The surface this binder covered on antibiotic biosynthesis monooxygenase from Limosilactobacillus included a helix with both basic and hydrophobic side chains, a largely polar loop, and a stretch near the C terminus. The 68-residue minibinder met it mainly through its second and third helices and the loop that follows them.

Target sequence: MKIIDNSVVFNMYQMKVKDEFRSSFNEVGKRNMVTSSTIESGTLGMYNTMNDAGENLLFELYEDQKAYDKHVQSQQSKDFQRVVSEGATDVSRVELVPEFLGEQDVSLNTTTDNRLWVNVVRFTVKDGKQDQFKQILIPYLKKAMKAETEILVCYVSHVKNQPNKWMTFQVFQNDDTFKKYVNSDGFHQVLDELTPLFEERQLEQLDGQVLINQGHY

Starting binder: GKVVTEEQVDGIKTRKDIRDFFRMVLKEDLDLFNELIDLFIEAQDKSKERDPVIVSVPMLREWLRLNG

Every structure and binding effect here is a computed estimate, not a measurement.

At the start, the binder's helix 3 laid F33, I37, F40 and I41 along the target helix, while its D38 and D45 formed salt bridges with target R31 and K30, respectively. Helix 2 covered target T38 and I39 and reached Q214. A script made each candidate by mutating the parent sequence, meaning the best design so far.

## Candidate 1: R15Y and R19E

The R15Y, R19E variant's predicted affinity decreased sharply. In helix 2, R15 had hydrogen-bonded to target Q214 and the N213 backbone, whereas tyrosine only rested against G215. Glutamate at 19 kept contact with target I39 and S41 but lost T38. Either mutation could have been responsible.

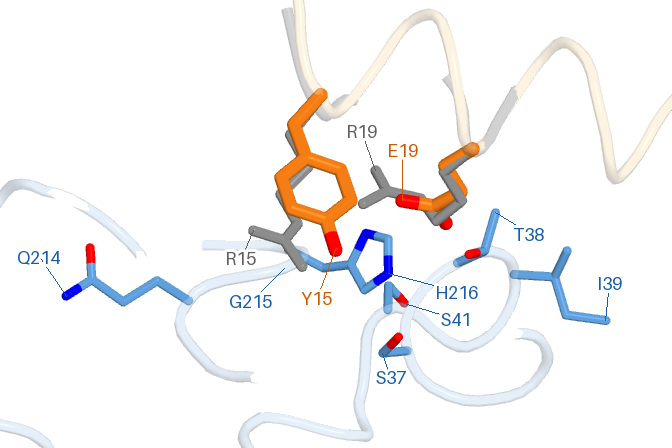
R15Y and R19E near target T38, I39, Q214 and G215, with old side chains gray, new ones orange and target residues blue. In every panel, a dashed line is a polar contact in that particular model; the text goes by what most predictions agree on, which may be fewer bonds.

## Candidate 2: L66R

For the binder carrying L66R, modelled association was on par with the parent sequence, which was retained. Neither side chain at this helix 4 position made steady target contact, which probably explains the tie.

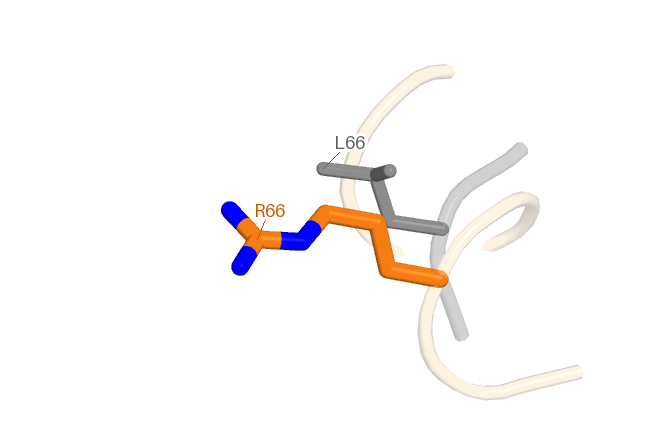
L66R, with no target residue close enough to draw.

## Candidate 3: R15M and R50N

R15M and R50N together weakened predicted binding. Methionine traded R15's hydrogen bonds for contact with target T38 and Y217. In the binder's loop, the shorter asparagine lost R50's hydrogen bond to target Q173 and only grazed the target loop. Both losses of polar contact may have mattered.

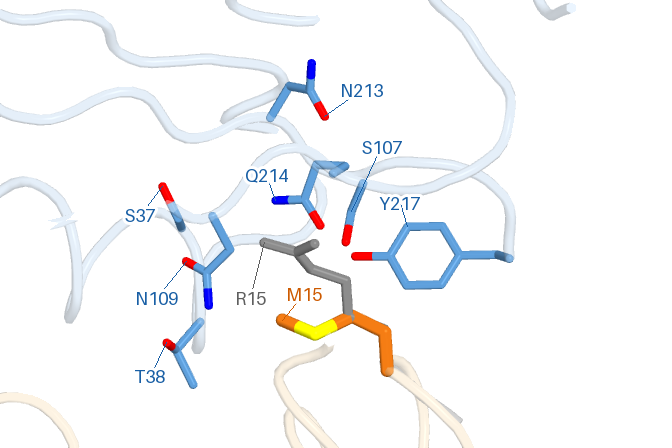
R15M beside target T38, N213, Q214 and Y217.

## Candidate 4: K16L and D45P

With K16L and D45P in place, the binder was expected to bind far worse. Position 16 in helix 2 had no steady target contact either way. Proline at 45 removed the salt bridge to target K30 and a hydrogen bond to T111, and may also have distorted helix 3, making it the likelier cause.

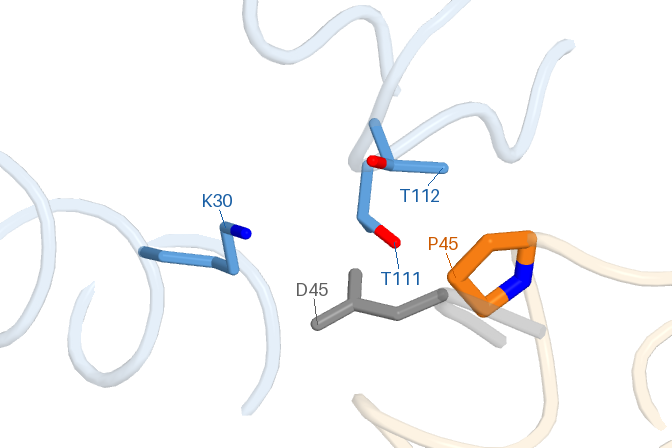
D45P beside target K30, T111 and T112.

## Candidate 5: R19K and P52L

R19K with P52L seemed to hurt binding in the prediction. Lysine left target I39 and S41 and hydrogen-bonded to Q214 and the S37 backbone, while binder R15 lost its own bond to Q214. Leucine in helix 4 touched target N109, as proline had. New hydrogen bonds can evidently come with losses nearby.

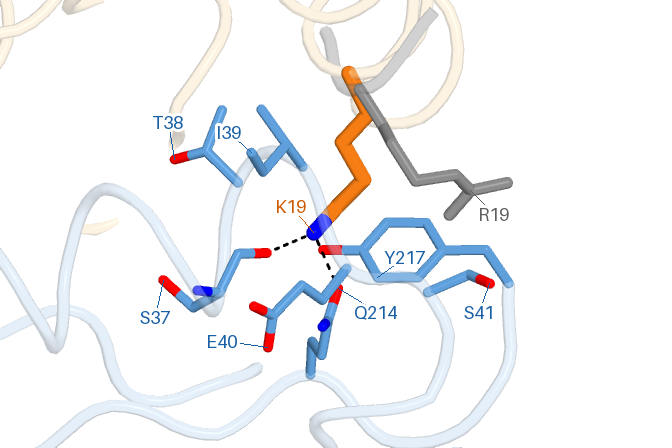
R19K among target S37, I39, S41 and Q214.

## Candidate 6: R50I

The R50I variant's computed affinity fell steeply. Isoleucine leaned on target V106 but could not replace the hydrogen bond to Q173, and binder I37 lost contact with target R31. Hydrophobic contact alone appeared insufficient at this loop position.

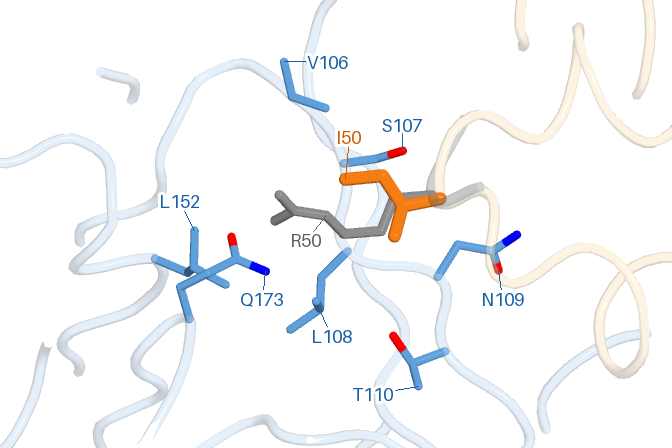
R50I near target V106, L108 and Q173.

## Candidate 7: R50Q and S56A

With R50Q and S56A, predicted association was favored over the parent sequence, and both were carried forward. Glutamine gave up target Q173 but settled against L108 and N109, hydrogen-bonding to T110 and the N109 backbone, while its own backbone bonded to S107. That fit to the polar loop may explain the gain. Position 56 in helix 4 made no steady target contact, though alanine could have stabilized the helix.

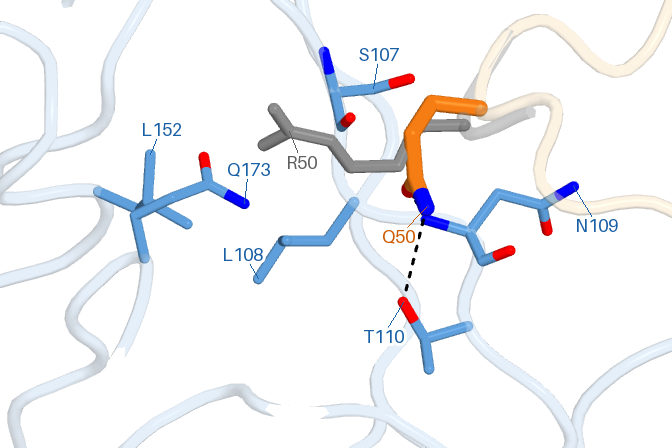
R50Q alongside target S107, L108, N109 and T110.

## Candidate 8: P52V

P52V greatly weakened modelled binding. Both residues only brushed target N109, so local contacts did not explain the drop. Elsewhere, binder R15 lost some contact with target Q214, among other shifts. Proline's rigidity may have helped position the neighboring binder loop.

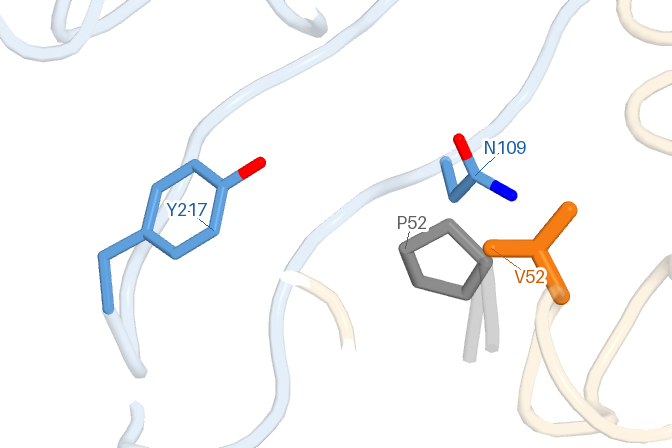
P52V near target N109 and Y217.

## Candidate 9: D45N and Q50E

Given D45N and Q50E, the binder was predicted to bind much worse. Neutral asparagine reduced the salt bridge with target K30 to a hydrogen bond and lost T111 and T112. Glutamate kept bonds to target N109 and T110 but lost S107 and L108. Both mutations preserved shape while changing charge, and their effects could not be separated.

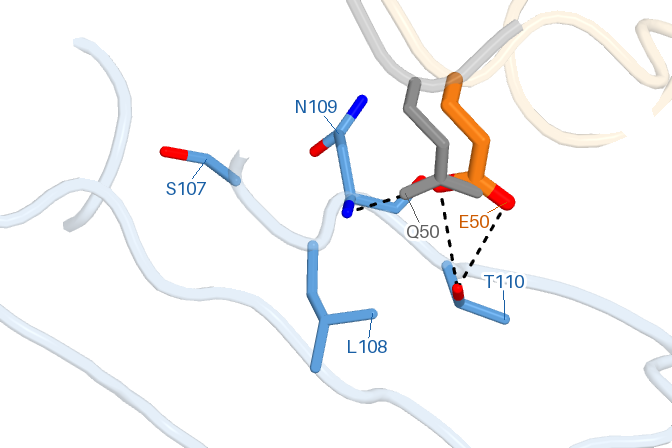
Q50E beside target S107, L108, N109 and T110.

## Candidate 10: I37H

I37H seemed to hurt computed binding severely. Isoleucine in helix 3 had lain against target R31, but the histidine variant could not be placed reliably, leaving its contacts unknown. A polar ring may suit the hydrocarbon stem of that arginine poorly.

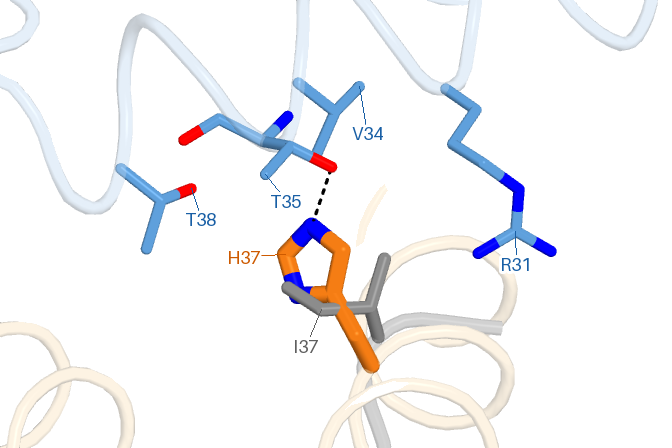
I37H near target R31, V34, T35 and T38.

## Candidate 11: Q44L

The Q44L variant's predicted affinity increased, and it became the parent sequence. Leucine surrendered a hydrogen bond to target N109, kept contact with T111 and reached V34, plausibly extending the hydrophobic face of helix 3. Target N109 meanwhile gained bonds to binder R15 and the Q50 backbone.

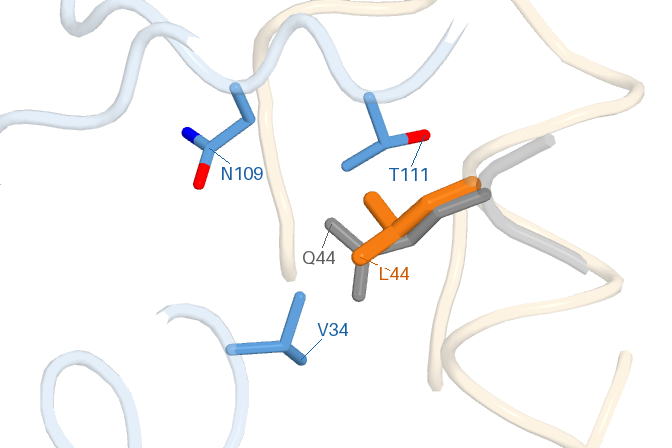
Q44L beside target V34, N109 and T111.

## Candidate 12: R19K and F22Y

For the binder carrying R19K and F22Y, modelled association was disfavored relative to the parent sequence. Tyrosine in helix 2 touched target T38, as phenylalanine had. Lysine again left target I39 and S41 for Q214, and binder R15 again lost a bond there. The two may have competed, although R19K was never tried alone.

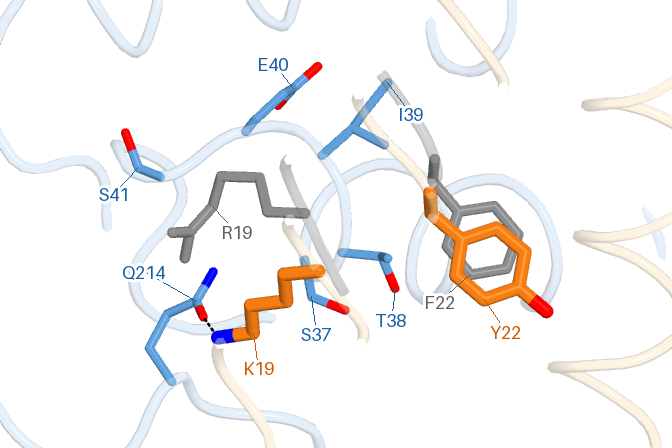
R19K and F22Y near target T38, I39, S41 and Q214.

## Candidate 13: I18M and Q50R

I18M and Q50R strengthened predicted binding, and both were kept. Position 18 in helix 2 only skimmed target T38 before and after. The restored arginine lost glutamine's side-chain bonds to the target loop but regained Q173, lay against V106 and L108, and kept the backbone bonds to S107 and N109. The starting arginine had lacked those backbone bonds, so context may have mattered, though methionine could also have contributed.

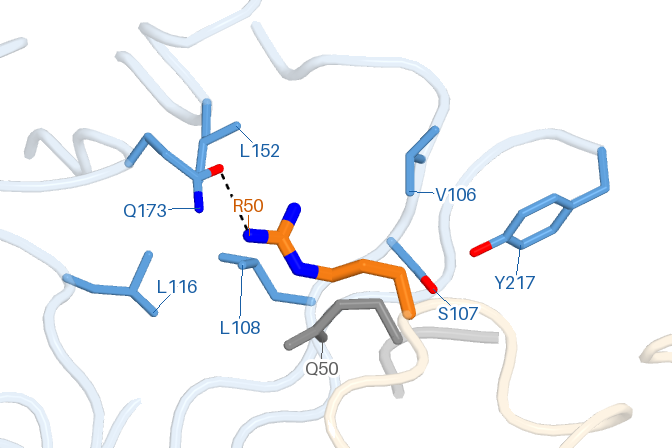
Q50R among target V106, S107, L108 and Q173.

## Candidate 14: L44D and D45L

With L44D and D45L, the binder was expected to bind far less well. Aspartate at 44 hydrogen-bonded to target N109 and T111 but lost V34. Leucine at 45 retained only target T112, forfeiting the K30 salt bridge. The swap apparently moved each kind of side chain away from its natural partner.

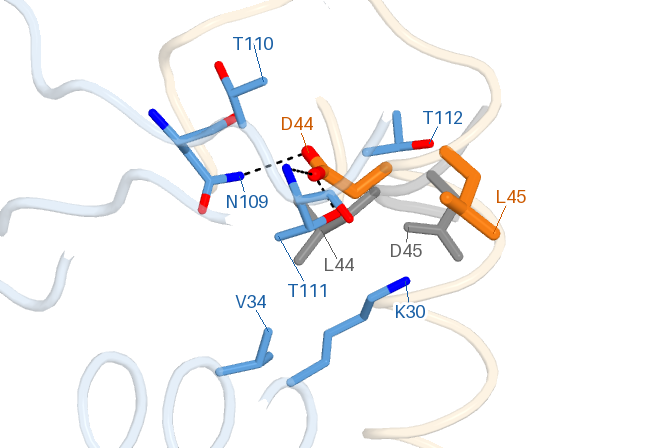
L44D and D45L beside target K30, V34, T111 and T112.

## Candidate 15: I41V and L44Y

I41V with L44Y appeared very damaging to predicted binding. In helix 3, the smaller valine kept target K30 and V34 but lost R31. Tyrosine preserved leucine's contacts and added a hydrogen bond to target N109, while binder R50 lost touch with target L108. Looser packing at 41 or excess bulk at 44 could account for the drop.

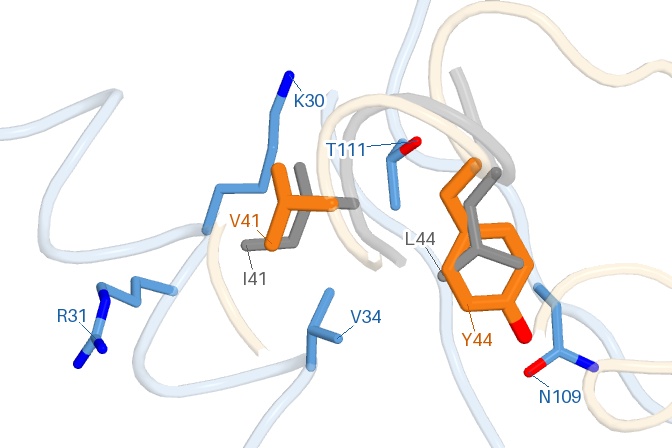
I41V and L44Y near target K30, R31, V34 and N109.

## Candidate 16: R15K

The R15K variant's computed affinity was maintained, and the parent sequence stayed unchanged. Lysine lost the bond to the target's N213 backbone but kept those to Q214, suggesting that either long, positive hydrogen-bond donor could serve.

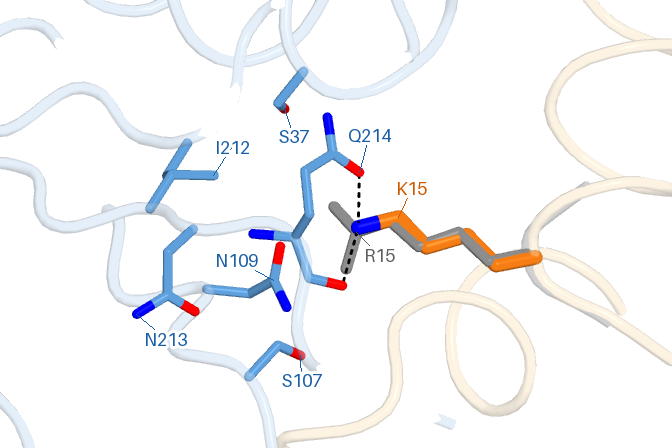
R15K beside target N213 and Q214.

## The final design and the target's preferences

Candidate 13 was the best overall, with a confidently modelled interface and far better predicted binding than the start. It carried I18M, Q44L and S56A, with position 50 back at arginine.

Final binder: GKVVTEEQVDGIKTRKDMRDFFRMVLKEDLDLFNELIDLFIEALDKSKERDPVIVAVPMLREWLRLNG

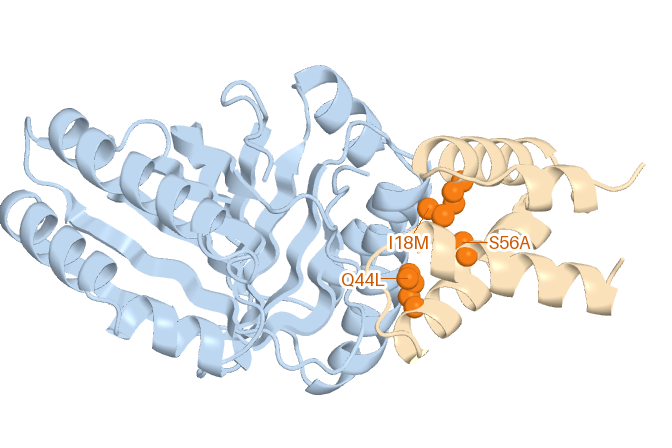
The final complex, with the target pale blue, the binder pale orange and side chains that differ from the start as orange spheres.

The predictions favor a binder whose helix 3 presents a hydrophobic face, F33, I37, F40, I41 and L44, to the target helix around V34. Beside that face, acidic D38 and D45 pair with target R31 and K30. In helix 2, they favor arginine or lysine at 15 to hydrogen-bond with target Q214, and keeping R19 against target I39 and S41. Binder position 50 suits arginine or glutamine, long hydrogen-bond donors that can lie along the target loop, with proline retained at 52.

The clearest things to avoid in the binder are histidine at 37, isoleucine at 50 and valine at 52. Paired mutations also argue, less directly, against removing the charge at 15 or 45, shrinking I41, or putting aspartate or tyrosine at 44.